# Mutating a minibinder against a phage tail spike protein

The target is a phage tail spike protein, or possibly one domain of it.

Target sequence: RQEIEWIASYLADITTAKPYAPGKFEKKTTSEALKDVLSDTGWEVSEQTEYDGLRTTSWTSYQTRYEVLKQLCTTYKMVLDFYIELSSNTVKGRYVVLK

Starting binder: NNLPPGAARLAFEPNPDGSSDNVLIIPMNLTLEQLRESRRELRAEAERRAERYPPDSPARKNLEMMIEIIDQFFAALEAEEAALEAAQ

All structures and binding outcomes here are computed, and none has experimental backing.

## The paired strands

The first trial makes Asp21Met, Ile26Leu and Pro27Val in the binder's second strand. Ile26 forms a backbone hydrogen bond with target Phe82, while the other two only graze the target. Given these mutations, the model expects greatly diminished binding. No reliable complex emerges, so the contacts cannot identify a culprit.

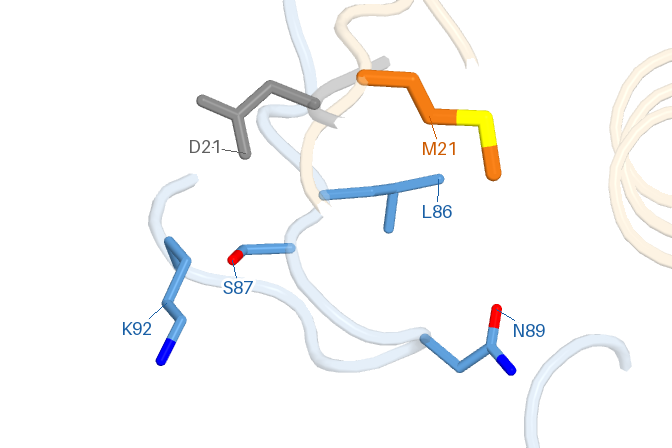
Asp21Met near target Leu86, Ser87 and Lys92, with the old side chain gray, the new one orange and target residues blue. These views use one predicted model apiece and draw its polar contacts as dashes; the text counts only contacts that most of the models share.

Next come Leu24Tyr and Ile26Tyr. Both original residues pair with the target's backbone, and Leu24 also rests against its partner, Ile84. All told, the variant is predicted to bind far more weakly, with no dependable placement. Two aromatic rings may crowd the seam between the strands.

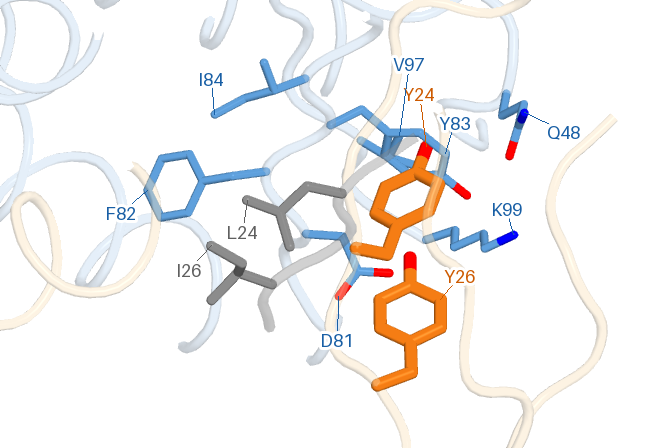
Leu24Tyr and Ile26Tyr, overlaid on the baseline pose beside target Phe82, Tyr83 and Ile84.

## The patch around target Tyr66

Ile26Leu returns with Asn29Arg and Glu81Asn. Asn29 brushes target Val79. Glu81, on the binder's second helix, lies against target Tyr66, hydrogen-bonds to it and forms a salt bridge with Lys70. The predicted effect is strongly unfavorable, and the pose is uncertain. Short, neutral asparagine cannot make that salt bridge, though the other mutations may contribute.

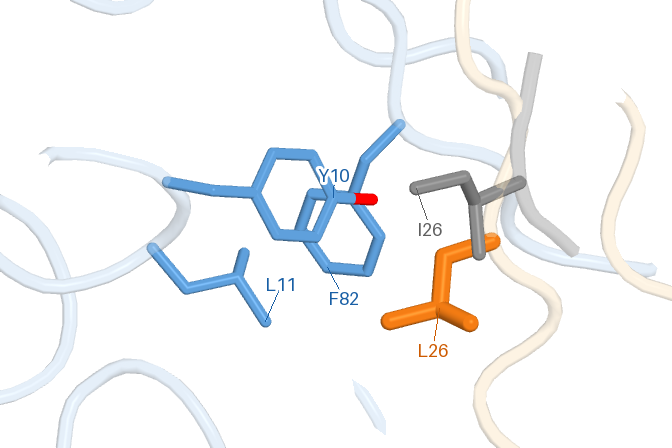
Ile26Leu with target Tyr10, Leu11 and Phe82.

Ser19Ala and Glu81Ala change a residue that skims target Ser88 and, again, the partner of Tyr66 and Lys70. The predicted outcome is a large loss of affinity, with no credible complex. Since Ser19 makes so little contact, removing the glutamate is the likelier cause.

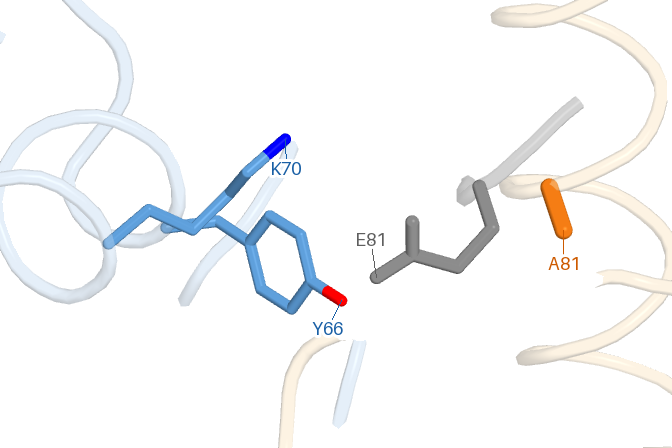
Glu81Ala facing target Tyr66 and Lys70.

## The loop at target Ser88 and Asn89

This trial combines Ser20Ala, Asn22Ser and Asn62Asp. Ser20 and Asn62 lie loosely near target Ser88, while Asn22 leans on target Leu86 and pairs with its backbone. The model expects improved binding, and all three mutations enter the baseline.

Ala20 stays peripheral and Ser22 keeps only the backbone bond. Asp62 now meets Leu86 and Ser88 and hydrogen-bonds to the backbone of Ser88 and Asn89. Carboxylates accept bonds from backbone amides well, so anchoring this loop plausibly helps, although no trial tests Asp62 separately.

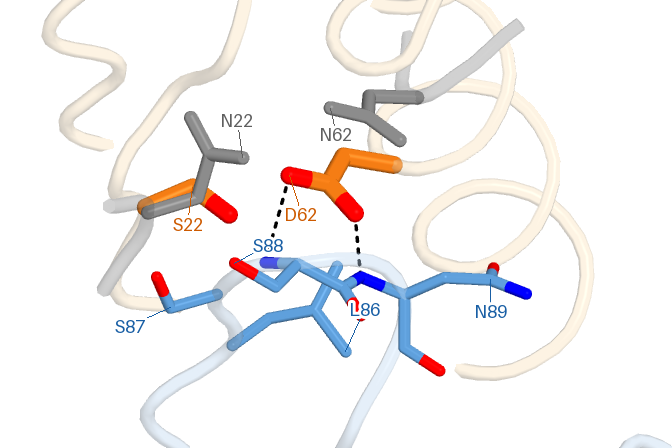
Asn62Asp and Asn22Ser along target Leu86 through Asn89.

Ser22Arg, Leu24Met and Met65Phe follow. The first two positions pair with target Leu86 and Ile84, and Met65 nestles among target Glu3, Ile7, Leu86 and Asn89. This variant is predicted to bind much more weakly and has no trustworthy pose. The longer or bulkier side chains may not fit together.

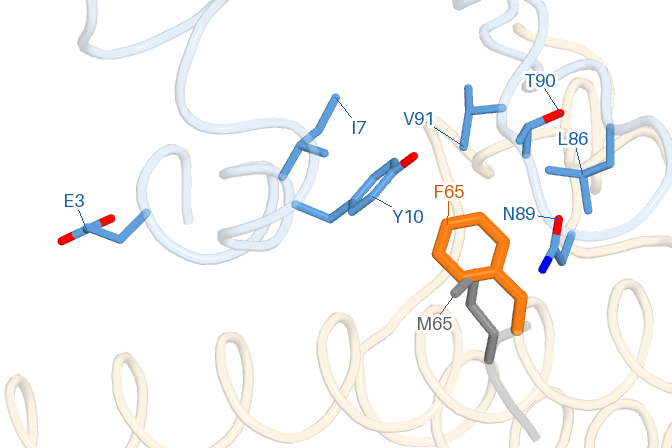
Met65Phe among target Glu3, Ile7, Leu86 and Asn89.

Met65Phe is then paired with Asp62Tyr, replacing both that methionine and the aspartate bonded to the target loop. The computed effect is unfavorable. Tyr62 touches Ser88 without the hydrogen bonds, Phe65 retains only Asn89, and both lose Leu86. Rigid rings seem to fit this corner poorly.

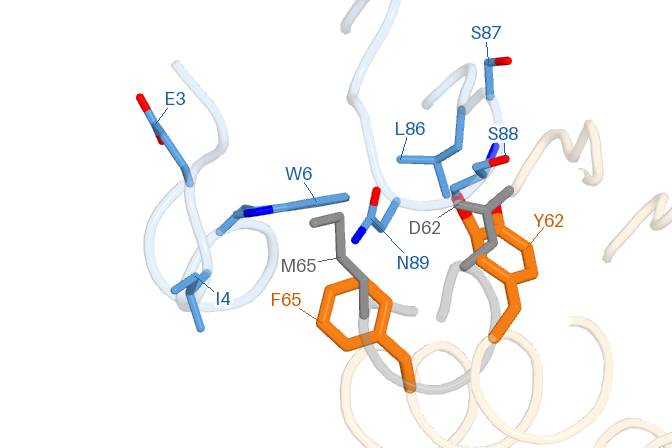
Met65Phe and Asp62Tyr near target Leu86, Ser88 and Asn89.

## The hydrophobic center

The next mutations are Met28Val and Lys61Arg. Met28, in a binder loop, contacts target Tyr66, Leu69, Lys70, Leu80 and Phe82 and pairs with the Leu80 backbone. Lys61 just reaches target Asn89. The prediction is little change in affinity, so the baseline stays.

Val28 gives up Leu69 and Lys70 but keeps the rest and adds a hydrogen bond from its backbone to Tyr66, while Arg61 remains marginal. A smaller hydrophobic residue apparently suffices at 28.

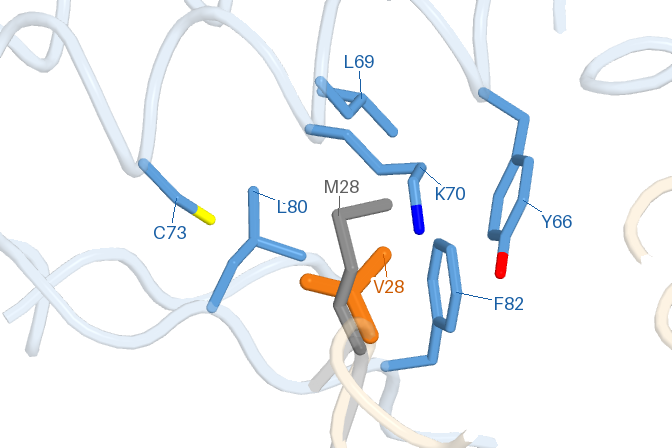
Met28Val with target Tyr66, Leu69, Lys70, Leu80 and Phe82.

Ile25Lys and Phe73Met alter the strand and the helix together. Ile25 lies across target Asp81 and Tyr83, and Phe73 sits against target Leu11, Ile14, Trp43, Phe82 and Ile84. Given this pair, binding is expected to improve, and both are carried forward.

Lys25 keeps the same neighbors, and Met73 keeps all but Ile14. Lysine may complement the negative Asp81, although no salt bridge appears, or flexible methionine may settle more comfortably into the pocket. The trial cannot separate the two.

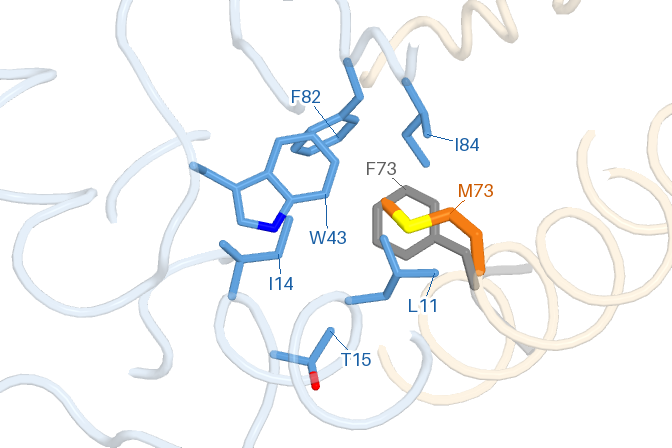
Phe73Met among target Leu11, Ile14, Trp43, Phe82 and Ile84.

## The rim of the interface

Asp21Ser comes with Lys61Glu. By now Asp21 hydrogen-bonds to target Ser87, and Lys61 still only skims Asn89. All told, the variant is predicted to bind about the same and is not kept. Ser21 preserves the bond and Glu61 stays at the fringe, suggesting that charge matters little at either position.

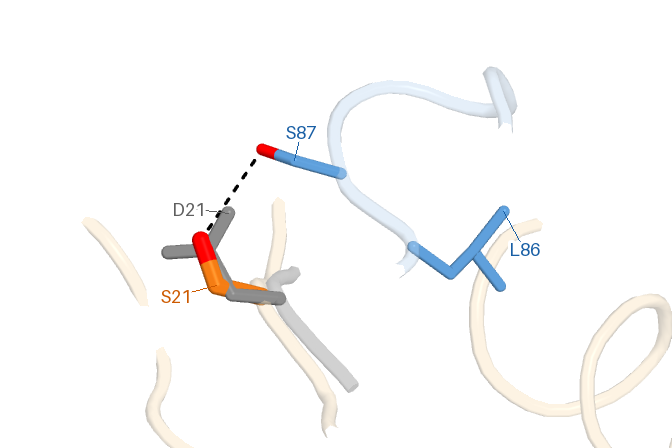
Asp21Ser beside target Leu86 and Ser87.

Leu24Arg, Pro58Glu and Glu80Asp change, respectively, the backbone partner of target Ile84, a residue grazing Asn89 and one resting on Tyr66. The modelled effect is severely unfavorable, leaving no reliable pose. Placing arginine beside hydrophobic Ile84 is one suspect, but the other mutations cannot be cleared.

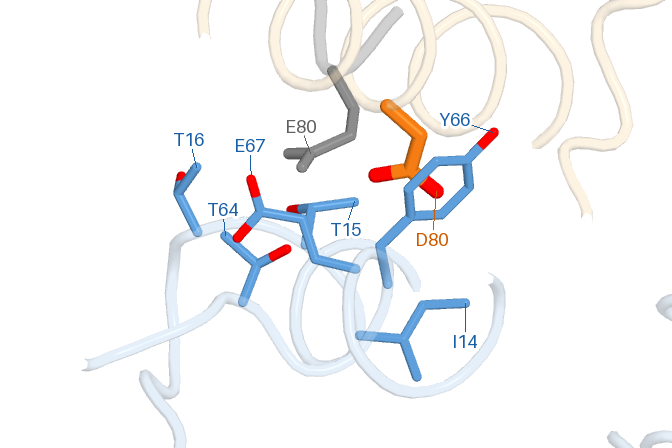
Glu80Asp, overlaid on the baseline pose near target Thr15, Tyr66 and Glu67.

Glu68Leu, Glu80Arg and Glu81Gln remove three acids from the binder helix. Glu68 touches target Ile4, Glu80 touches Tyr66, and Glu81 holds Tyr66 and Lys70. The predicted outcome is a loss of affinity.

Leu68 still meets Ile4, and Arg80 even adds contact with target Thr15 and a salt bridge to Glu67. Gln81, however, falls away from both its partners. The new salt bridge apparently does not make up for what is lost.

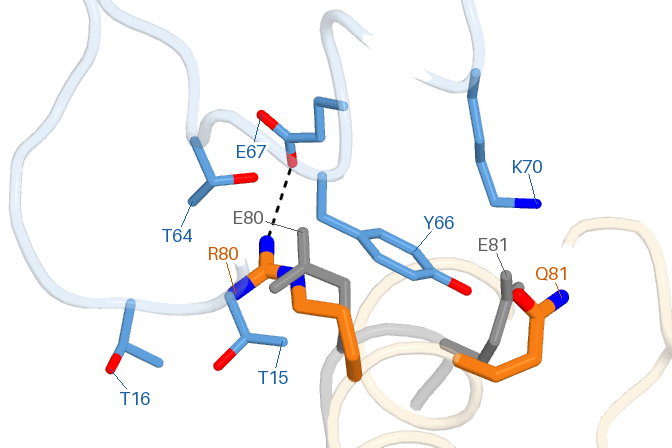
Glu80Arg and Glu81Gln with target Thr15, Tyr66, Glu67 and Lys70.

Next are Lys25Ser, Asp62Gln and Gln72Glu. Lys25 covers target Asp81 and Tyr83, Asp62 now touches Leu86 and hydrogen-bonds to Asn89, and Gln72 contacts target Ala8 and bonds to its backbone. The model expects essentially unaltered binding, and the baseline stands.

Ser25 trades its packing for a hydrogen bond to Asp81. Gln62 keeps Leu86 and a bond to Asn89 through its own backbone, while Glu72 loses its bond but adds target Ile7. These exchanges may roughly cancel.

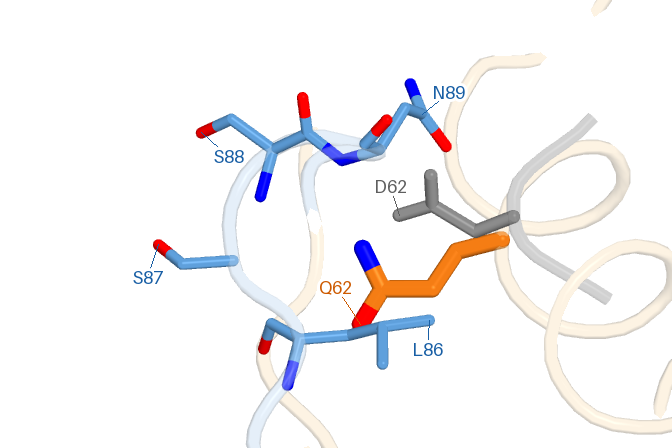
Asp62Gln beside target Leu86, Ser88 and Asn89.

Asp21Leu, Met28Arg and Glu80Phe replace the hydrogen-bond partner of target Ser87, the methionine lodged by Leu80 and Phe82, and a neighbor of Tyr66. The variant is predicted to bind far more weakly, with no convincing placement. Arginine would bring charge into a largely hydrophobic pocket beside the positive Lys70, and leucine cannot make the side-chain bond available to aspartate or serine at 21. Either could matter.

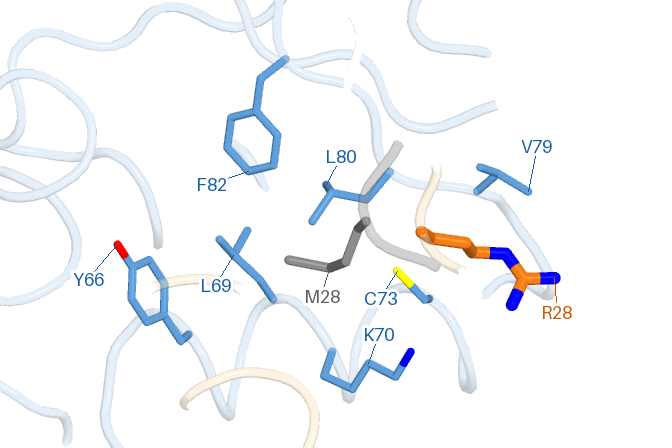
Met28Arg among target Tyr66, Lys70, Leu80 and Phe82.

## Along the target strand and its loop

Asp62Glu and Ile69Leu are both conservative swaps. Asp62 grips target Asn89, and Ile69 fits against target Ile7 and Ile84. The predicted effect is strongly unfavorable. Glu62 loses the hydrogen bonds and merely brushes Ser88, while Leu69 exchanges both isoleucines for Leu86. Side-chain length and branching seem to matter here even when the chemistry is retained.

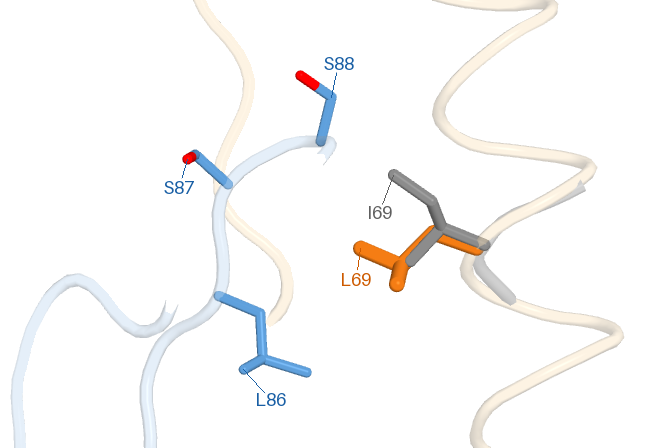
Ile69Leu near target Leu86, Ser87 and Ser88, with the baseline binder overlaid on the variant's pose.

Ala20Leu and Ile26Met change a residue loosely adjoining target Leu86 through Ser88 and the backbone partner of Phe82. Predicted affinity is about unchanged, and neither is adopted. Leu20 remains peripheral. Met26 keeps the pairing and adds packing on Phe82, but binder Met73 loses target Ile84, which may offset it.

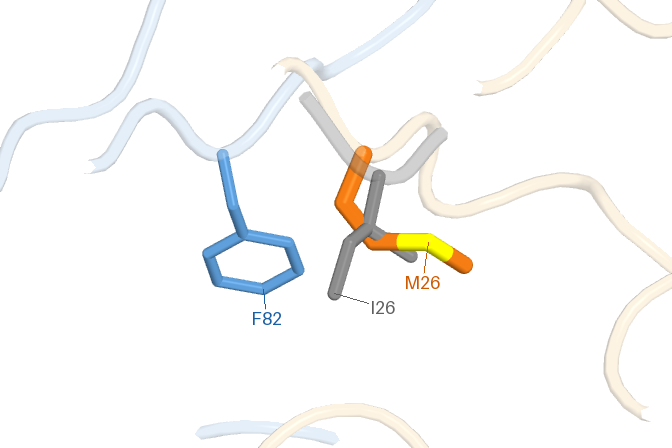
Ile26Met next to target Phe82.

Asp62Gln and Gln72Glu reappear, this time with Glu81Gln. The original residues hydrogen-bond to target Asn89, Ala8 and Tyr66 respectively, and Glu81 also bridges to Lys70. Given these mutations, the model expects diminished binding.

Gln62 retains only Leu86, and Glu72 and Gln81 hardly reach the target. The first two mutations were tolerated alongside Lys25Ser, so suspicion falls on Glu81Gln, though the comparison does not strictly isolate it.

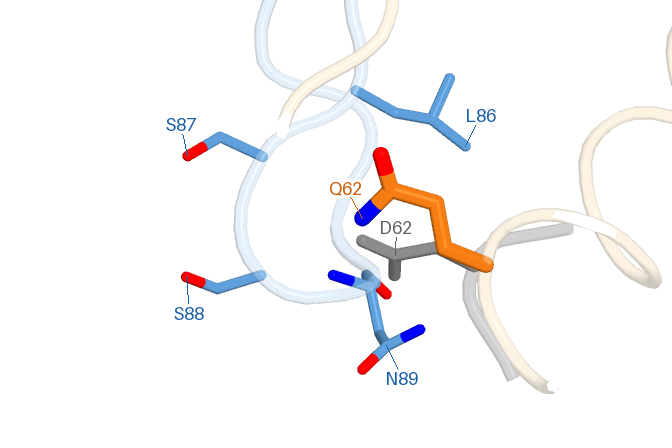
Asp62Gln with target Leu86, Ser87, Ser88 and Asn89.

## What this target wants

The best design carries Ser20Ala, Asn22Ser, Ile25Lys, Asn62Asp and Phe73Met. It is predicted to bind far better than the starting binder, with a confidently modelled interface.

Final binder: NNLPPGAARLAFEPNPDGSADSVLKIPMNLTLEQLRESRRELRAEAERRAERYPPDSPARKDLEMMIEIIDQMFAALEAEEAALEAAQ

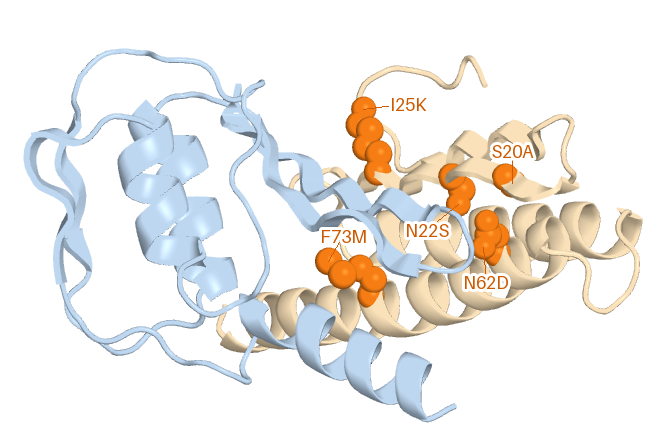
The final complex, with the target pale blue, the binder pale orange and the side chains that differ from the start as orange spheres.

The predictions favor a binder strand whose residues 22, 24 and 26 pair with the backbone of target Leu86, Ile84 and Phe82, continued by residue 28 against Leu80. They support a small polar residue at 21, serine at 22, leucine at 24, isoleucine or methionine at 26, and methionine or valine at 28. Lysine or serine can face target Asp81 from position 25.

On the binder helix, they favor Met65, Ile69 and Met73 covering the hydrophobic surface around target Ile7, Leu11, Trp43, Ile84 and Leu86. Polar anchors flank this cluster. At one end, Asp62 holds the Asn89 loop, with glutamine tolerated in one combination. At the other, Glu81 engages Tyr66 and Lys70, and every variant that replaces it has weaker predicted binding. Binder positions 20 and 61 appear permissive.

The predictions argue against removing Glu81, replacing Leu24 or Glu80, placing aromatic rings at 62 and 65, and putting arginine at 28. Because each was tested alongside other mutations, these warnings rest on combinations, with the most consistent evidence pointing to the glutamate at 81.